The target was a thioredoxin domain-containing protein.

Target sequence: MIIPTNLEGLASYVNDGEKTVFFFTAEWCGDCRFIQPFLPEIEGENPDYRFIQVDRDAYLDLAKEWDIYGIPSLVVLEKGQEIGRLVNRDRKTKSQINEFLASIREKGSVK

Starting binder sequence: SAEEAIRTSVRLGRLVYEDALRVAKRAKKMGKGTEKDFEELYARLAAETDSAALYKLFLAIMAFVGANIPDLKKAERLVERASRLFAKRYRELQ

Here is the predicted structure of the unmutated complex.
């Protein structure tokens, strides 16, 4: 999973048009630590998506702008457009994340 | 939608909105800006060789489009062009 180290790098991933899952997390977050061991499996099972980890605290202004009010949360962009989000305060399982990503595929991509 | 794509790009440009506004003040004389003014800024983005300066210029372009291009379809096209160029140039400079 790609972990941007600065805002410029994150912005380049947001703006290149690739189908990308932005996974919002924080080091203190127990629910984020719960899903962490499963992230390699999720990535391997969803190879059509690029995965980027975003530290909610390091990028707090972005999280506020994107309305990320709970973690862990996912936002999916393609071609500069948000095509889905899984944003809430609940713990998330591998199954729930895979179902979410499958649902986006069924809706199709932007244009 | 086209509107969602523009909204997402503008929301990201708002990460450093206050800093982007300060940079856009230099382009403020483009307050009645046209696509010619955009093309000038775009060419400067293409020529930039420093990654941090590239990002600041990209934010200035986003602020310019937001302030000077009221037509949503036109603004979307300009944002997409600038966004793709920024992403391409940024990775070339890495």
């Amino acid at each position: 999973m790609i972990i941007p180290t600065n805002l410029e790098g994150l912005a380049s991933y947001v703006n290149d048009g690739e189908k990308t899952v932005f996974f919002f997390t924080a080091e203190w977050c127990g629910d984020c630590r719960f899903i962490q061991p499963f992230l390699p499996e999720i990535e391997g099972e969803n190879p059509d998506y690029r995965f980027i980890q975003v530290d909610r605290d390091a990028y707090l202004d972005l999280a506020k702008e994107w309305d990320i009010y709970g973690i862990p949360s996912l936002v999916v962009l393609e071609k500069g457009q948000e095509i889905g989000r899984l944003v809430n305060r609940d713990r998330k399982t591998k199954s729930q994340i895979n179902e979410f990503l499958a649902s986006i595929r069924e809706k199709g991509s932007v244009k | 939608s086209a509107e969602e794509a523009i909204r997402t790009s503008v929301r990201l440009g708002r990460l450093v909105y206050e800093d982007a506004l300060r940079v856009a003040k230099r382009a403020k004389k483009m307050g009645k800006g046209t696509e010619k003014d955009f093309e000038e800024l775009y060419a400067r983005l293409a020529a930039e060789t420093d990654s941090a300066a590239l990002y600041k210029l990209f934010l200035a372009i986003m602020a310019f489009v937001g302030a000077n291009i009221p037509d949503l379809k036109k603004a979307e096209r300009l944002v997409e062009r600038a966004s793709r160029l920024f992403a391409k140039r940024y990775r070339e400079l890495q």

Every complex described here was modelled, and every binding outcome was predicted from those models rather than measured.

Step 1 made R84N in binder helix 4 and gave a poorer predicted binder than the starting design. R84 had only grazed target N15, D16, G17 and K79, yet with asparagine the binder could not be placed reliably. A positive charge near target D16 may have helped, although such light contacts explained little. The starting design remained the incumbent.

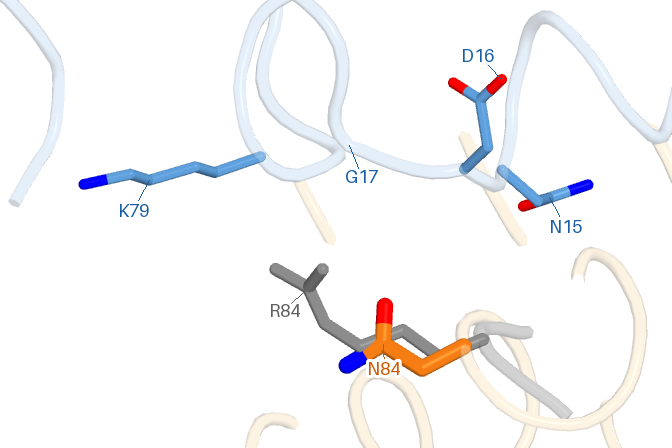
R84N, with the old side chain in gray, the new one in orange, and target N15, D16, G17 and K79 in blue. The close-ups each come from a single predicted structure, whose polar contacts are dashed; the text goes by what most predictions agree on, which may be fewer bonds.

Step 2 tried F86S, also in helix 4, and the result was a poorer predicted binder. F86 had rested against target A11 and S12, whereas the variant had no dependable pose. A small polar serine probably could not cover the surface that the ring had covered.

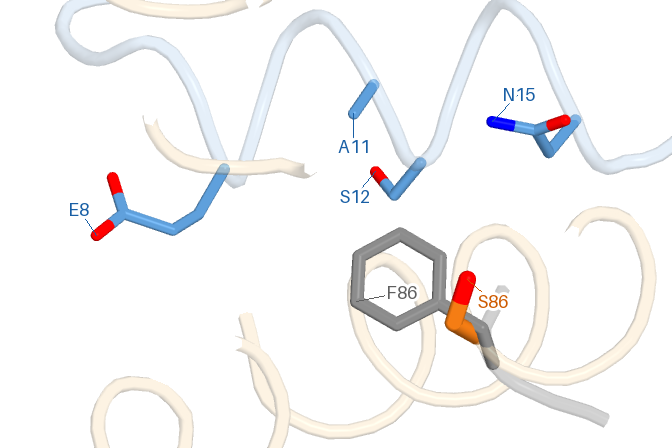
F86S, laid onto the earlier design's pose, beside target E8, A11, S12 and N15.

Step 3 combined S9Q/L12F/K28G, producing a far better predicted binder that became the incumbent. None of these positions had touched the target steadily before. In helix 1, Q9 now packed against and hydrogen-bonded to target N15, while F12 lay on a hydrophobic patch formed by target L10, A11, V14, L62 and W66. G28, in a binder loop, still made no lasting contact.

The whole pose also moved. Binder E4 and T8 gained hydrogen bonds to the backbone of target E82 and G80, respectively, and binder A5 settled against target G80. Binder Y55 left target E8, while binder F58 lost its packing and S83 its hydrogen bond with target N15. Bringing helix 1 onto the target plausibly drove the gain, but this step alone could not show which substitution was responsible.

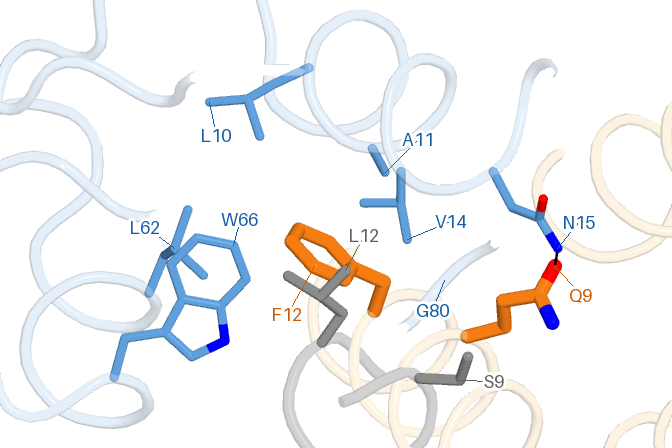
L12F and S9Q with target L10, A11, V14, N15, L62, W66 and G80.

Step 4, V16H in helix 1, made a far poorer predicted binder than the incumbent. V16 had packed against target L7 and E8, and with histidine no convincing complex formed. The larger, more polar ring was probably a bad match for a close-fitting site beside a leucine.

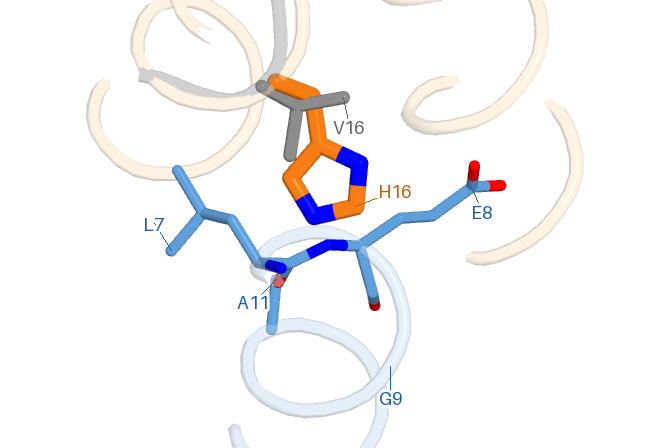
V16H, superimposed on the earlier pose, with target L7, E8, G9 and A11.

Step 5 introduced T8Q/V16I/Y55F, and this variant was a much poorer predicted binder. T8 had hydrogen-bonded to the backbone of target G80, and V16 had met target L7 and E8. Y55, in helix 3, had packed against target A11 and V14 while hydrogen-bonding to the backbone of the former. The variant's placement was uncertain, and crowding from the longer side chains could not be separated from loss of the tyrosine hydroxyl.

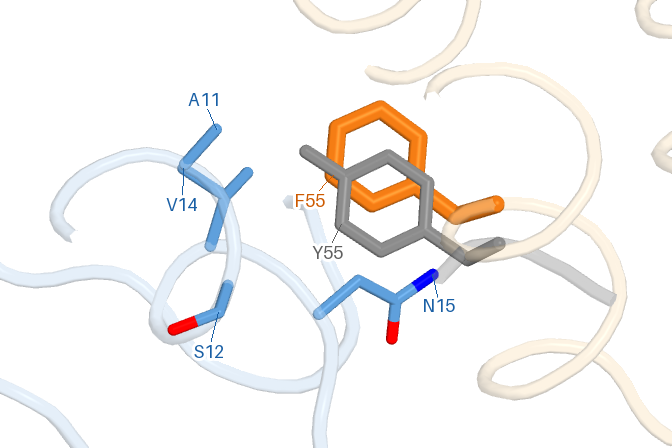
Y55F beside target A11, S12, V14 and N15.

In step 6, A5G/Y55S/A60L yielded a far poorer predicted binder. A5 had sat against target G80, Y55 had covered target A11 and V14, and A60 in helix 3 had just brushed target E8. No reliable pose remained. Glycine may have loosened helix 1, serine removed an aromatic surface, and leucine added bulk, so any of them could have contributed.

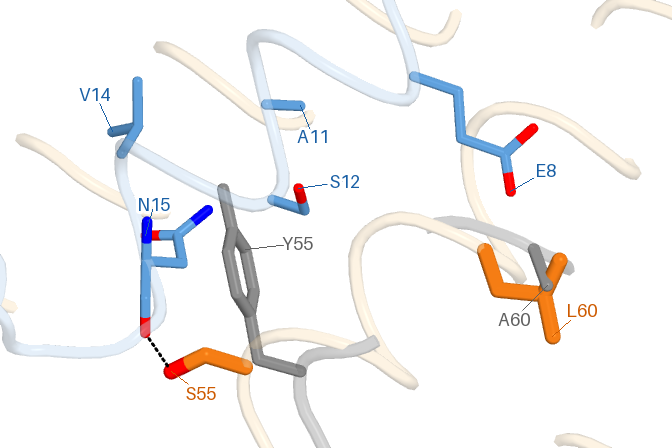
Y55S and A60L with target E8, A11, S12, V14 and N15.

Step 7 tested A63L in helix 3 and returned a much poorer predicted binder. A63 had made only glancing contact with target E8, but the leucine variant did not dock convincingly. There may have been too little room for a larger side chain, either beside that glutamate or between the binder's own helices.

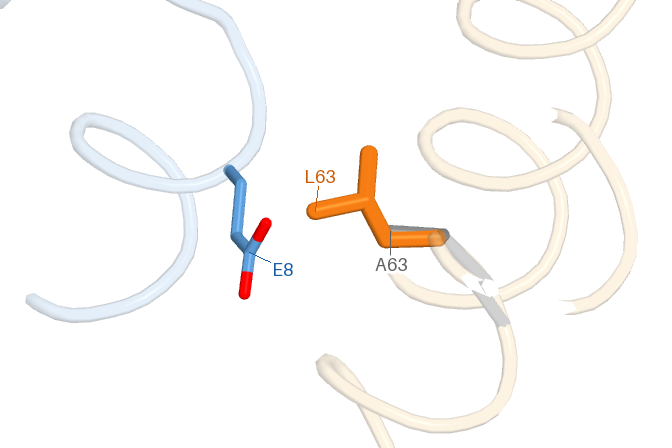
A63L, placed on the earlier pose, next to target E8.

With D19V in helix 1, step 8 gave a far poorer predicted binder. D19 had packed against target L7, and the valine variant had no settled placement. Although valine might seem a natural partner for leucine, this position may have needed a charged group or tolerated branching close to the helix backbone badly.

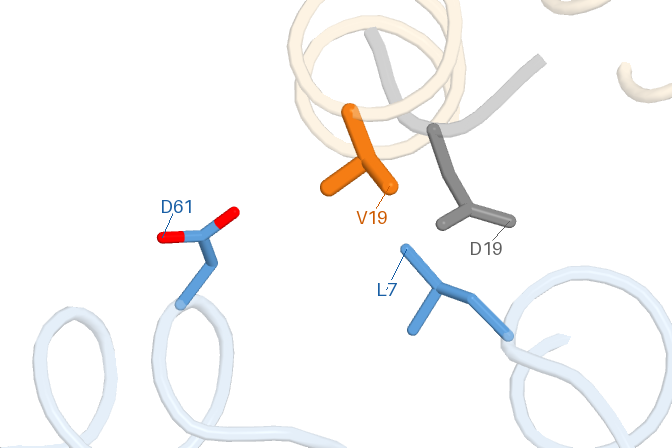
D19V with target L7 and D61.

Step 9 made S1T/E4D/Y90W, a far poorer predicted binder. At the binder's N-terminus, the S1 backbone had hydrogen-bonded to target Q81, while E4 had packed against that residue and bonded to the backbone of target E82. Y90 in helix 4 had hydrogen-bonded to target N15. The variant lacked a trustworthy pose, perhaps because aspartate had less reach or because tryptophan was bulkier and had no hydroxyl.

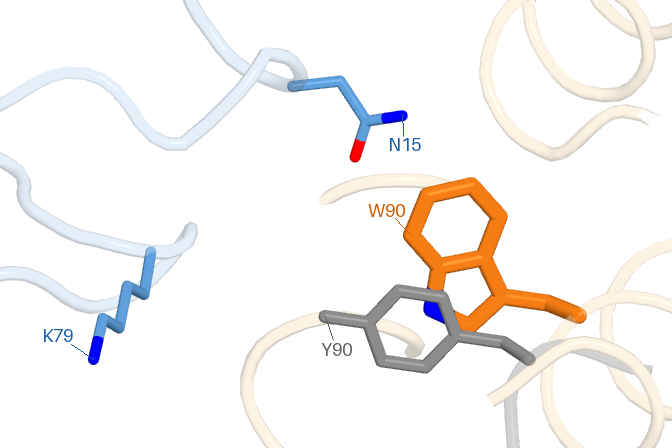
Y90W near target N15 and K79.

Step 10 tried D19T, and the design became a much poorer predicted binder. Where aspartate had rested on target L7, threonine left the complex poorly defined. Polarity alone was evidently insufficient. Threonine and valine are both uncharged and beta-branched, so either feature could have accounted for their similar results.

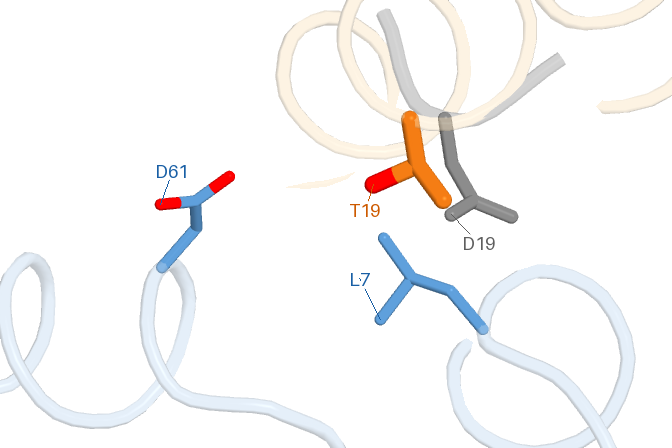
D19T alongside target L7 and D61.

Step 11 took Y55F alone, which made a poorer predicted binder. F55 still packed against target V14 but lost both the packing and the backbone hydrogen bond with target A11. Elsewhere, binder E4 lost its bond to target E82 and binder V16 lost contact with target E8. In this background, the hydroxyl appeared to help seat the wider interface.

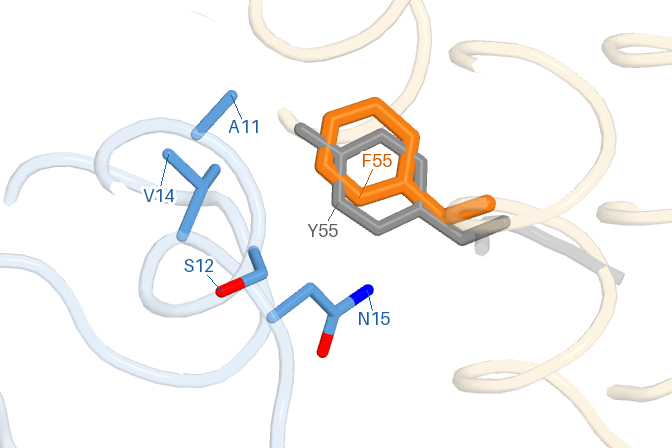
Y55F with target A11, S12, V14 and N15.

At step 12, D19E produced a poorer predicted binder. E19 kept the packing against target L7, and binder Y55 even gained contact with target S12, so the contacts did not explain the decline. The penalty was smaller than for valine or threonine, suggesting that an acidic side chain suited the site and that aspartate's length suited it best.

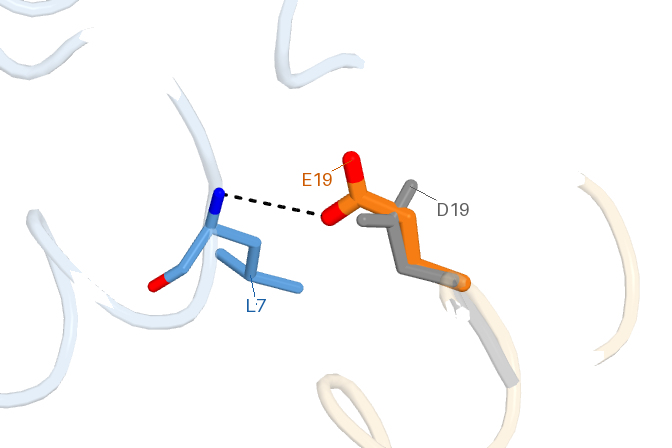
D19E next to target L7.

Step 13 applied Q9S, and the outcome was a far better predicted binder, carried forward as the incumbent. The restored serine kept the hydrogen bond to target N15 without glutamine's packing. Binder Y55 gained packing against target S12 and N15, and binder A52 reached target D16. Binder F12 and L15 lost contact with target L10 and L62, respectively, while binder E18 no longer sat near the like charge of target D61. The shorter side chain may have let helix 3 settle closer.

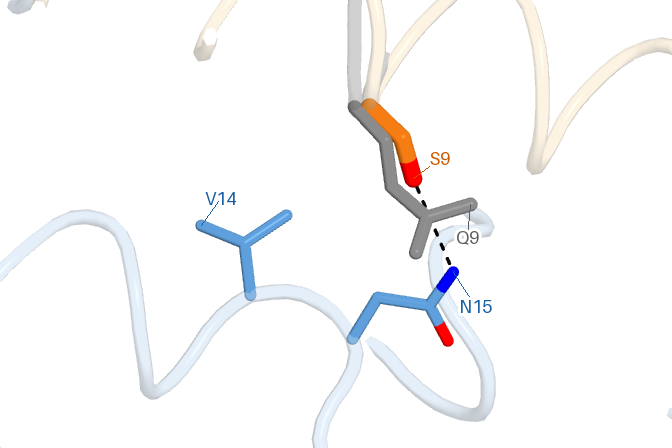
Q9S with target V14 and N15.

Step 14 combined R11N/L15N/Y90H and gave a far poorer predicted binder. In helix 1, R11 had formed a salt bridge with target E65, and L15 had lightly touched target L7 and D61. Y90 had packed against and hydrogen-bonded to target N15. The variant could not be positioned with confidence. Losing the charge pair was a plausible cause, but its effect was not isolated.

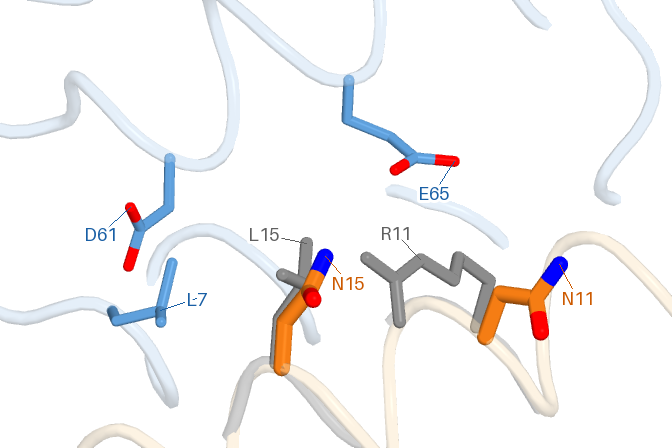
L15N and R11N, overlaid on the earlier pose, with target L7, D61 and E65.

Step 15, S1T on its own, was a poorer predicted binder. The hydrogen bond to target Q81 came from the binder's backbone and survived the substitution. The contacts therefore offered no explanation for the cost of the added methyl group.

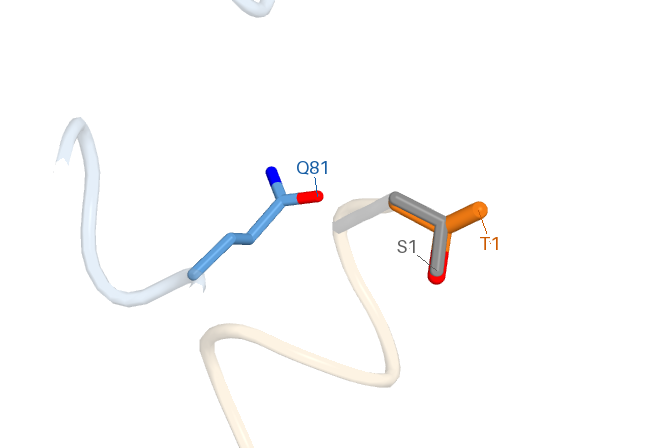
S1T beside target Q81.

In step 16, E4R/R22H/Y55N resulted in a much poorer predicted binder. E4 had engaged target Q81 and E82, R22 in helix 1 had formed a salt bridge with target D61, and Y55 had spanned target A11, S12, V14 and N15. No credible pose emerged. With a charge reversed, another largely removed and an aromatic ring lost, the damage could not be assigned to one substitution.

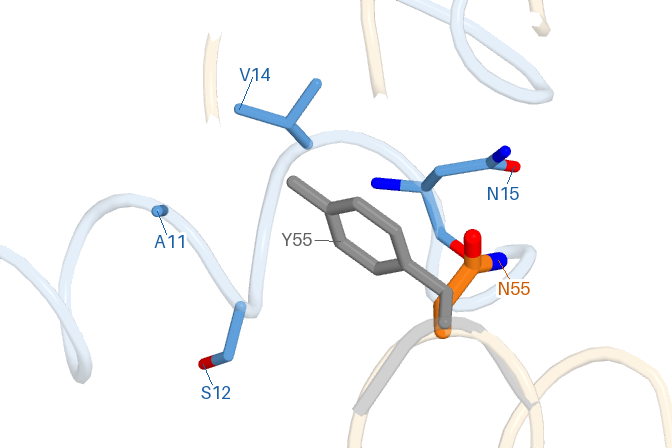
Y55N, set onto the earlier pose, with target A11, S12, V14 and N15.

Step 17 made Y55F again, now in the S9 background, and the variant was about as good a predicted binder as the incumbent, which was retained. F55 lost the hydrogen bond to the backbone of target A11 but kept its packing against target A11, S12, V14 and N15. Comparison with step 11 suggested that the hydroxyl mattered less once the ring was more broadly supported.

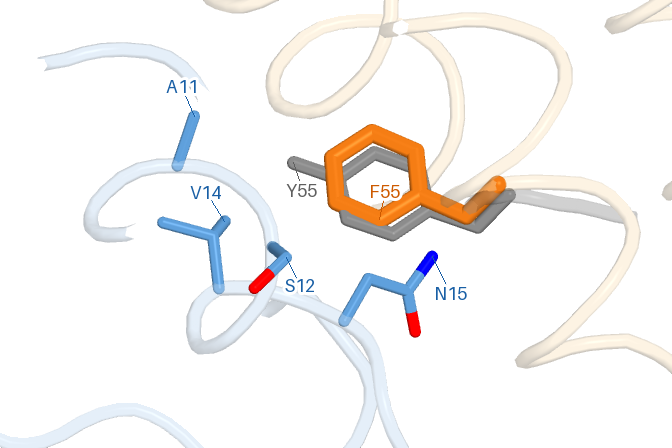
Y55F and the neighbouring target residues A11, S12, V14 and N15.

Step 18 introduced F12L, giving a better predicted binder and a new incumbent. L12 kept contact with target A11, L62 and W66 but gave up target V14. Nearby, binder L15 gained packing against target D61, L62 and E65. The smaller leucine probably satisfied the hydrophobic patch while allowing the next turn of helix 1 to lie closer.

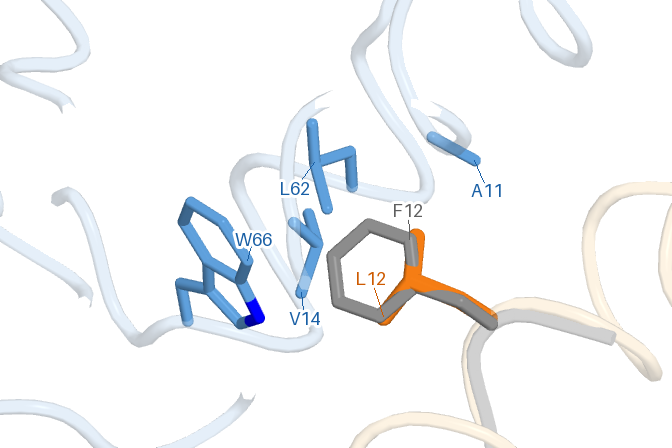
F12L with target A11, V14, L62 and W66.

Step 19 tested A2N/E4T/V16A in helix 1, and the combination was a poorer predicted binder. A2 had skimmed target Q81, whereas N2 made no persistent contact. T4 still packed against target Q81 but lost the bond to the backbone of target E82, and A16 kept target E8 but lost target L7. Binder L15 gained packing and D19 a backbone-directed hydrogen bond with target L7, and binder A63 met target E8. Those gains apparently did not make up for the losses, whose separate costs remained unknown.

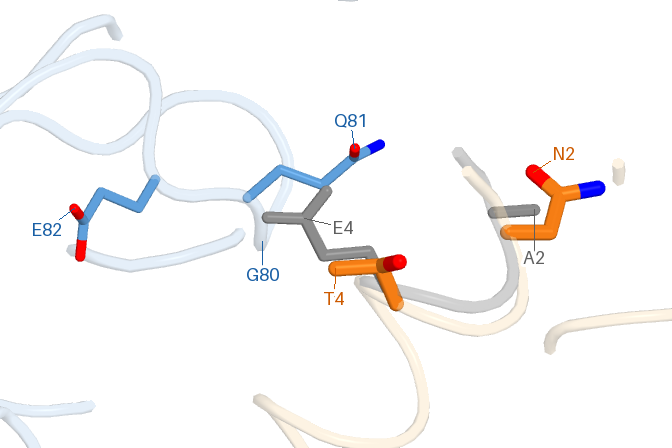
E4T and A2N with target G80, Q81 and E82.

The best design overall was the incumbent from step 18: SAEEAIRTSVRLGRLVYEDALRVAKRAGKMGKGTEKDFEELYARLAAETDSAALYKLFLAIMAFVGANIPDLKKAERLVERASRLFAKRYRELQ

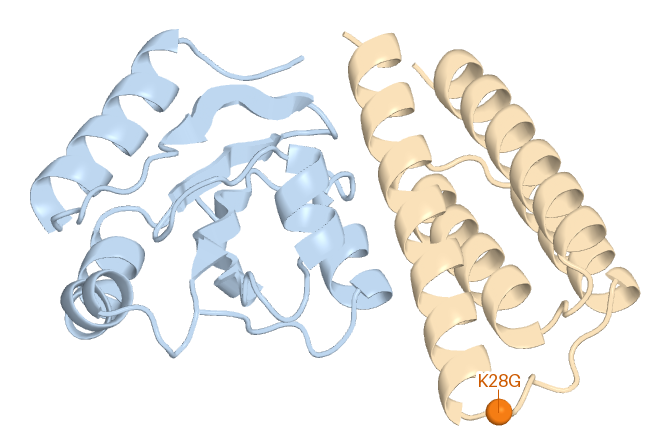
The whole final complex, with the target in pale blue, the binder in pale orange, and orange spheres marking where side chains differ from the start.

This design was a far better predicted binder than the start and had a confidently modelled interface, yet it differed only by K28G, because positions 9 and 12 had both reverted. The net gain therefore belonged to a loop substitution with no steady target contact. Glycine may have allowed a turn that changed how the helices were presented, but the contacts did not establish a mechanism.

The predictions favored an interface carried by binder helix 1. At its centre they favored moderately sized hydrophobic side chains: leucine over phenylalanine at position 12 against target A11, L62 and W66, and valine at 16 against target L7 and E8, with binder L15 packing alongside. Short polar residues were preferred around them, namely serine at 9 for target N15, aspartate at 19 beside target L7, and serine at 1. Binder E4 and T8 bonded to the target backbone at E82 and G80, and binder R11 and R22 paired with target E65 and D61, although none of these was changed alone. Outside helix 1, the models favored an aromatic ring at 55 over target A11, S12, V14 and N15, with tyrosine the safer choice across backgrounds, and they placed binder Y90 against target N15.

The predictions also favored keeping G28 in the binder and avoiding threonine at 1, glutamine at 9, histidine at 16, leucine at 63, and valine, threonine or glutamate at 19. Wherever a single substitution enlarged a side chain at this interface, the smaller residue made the better predicted binder.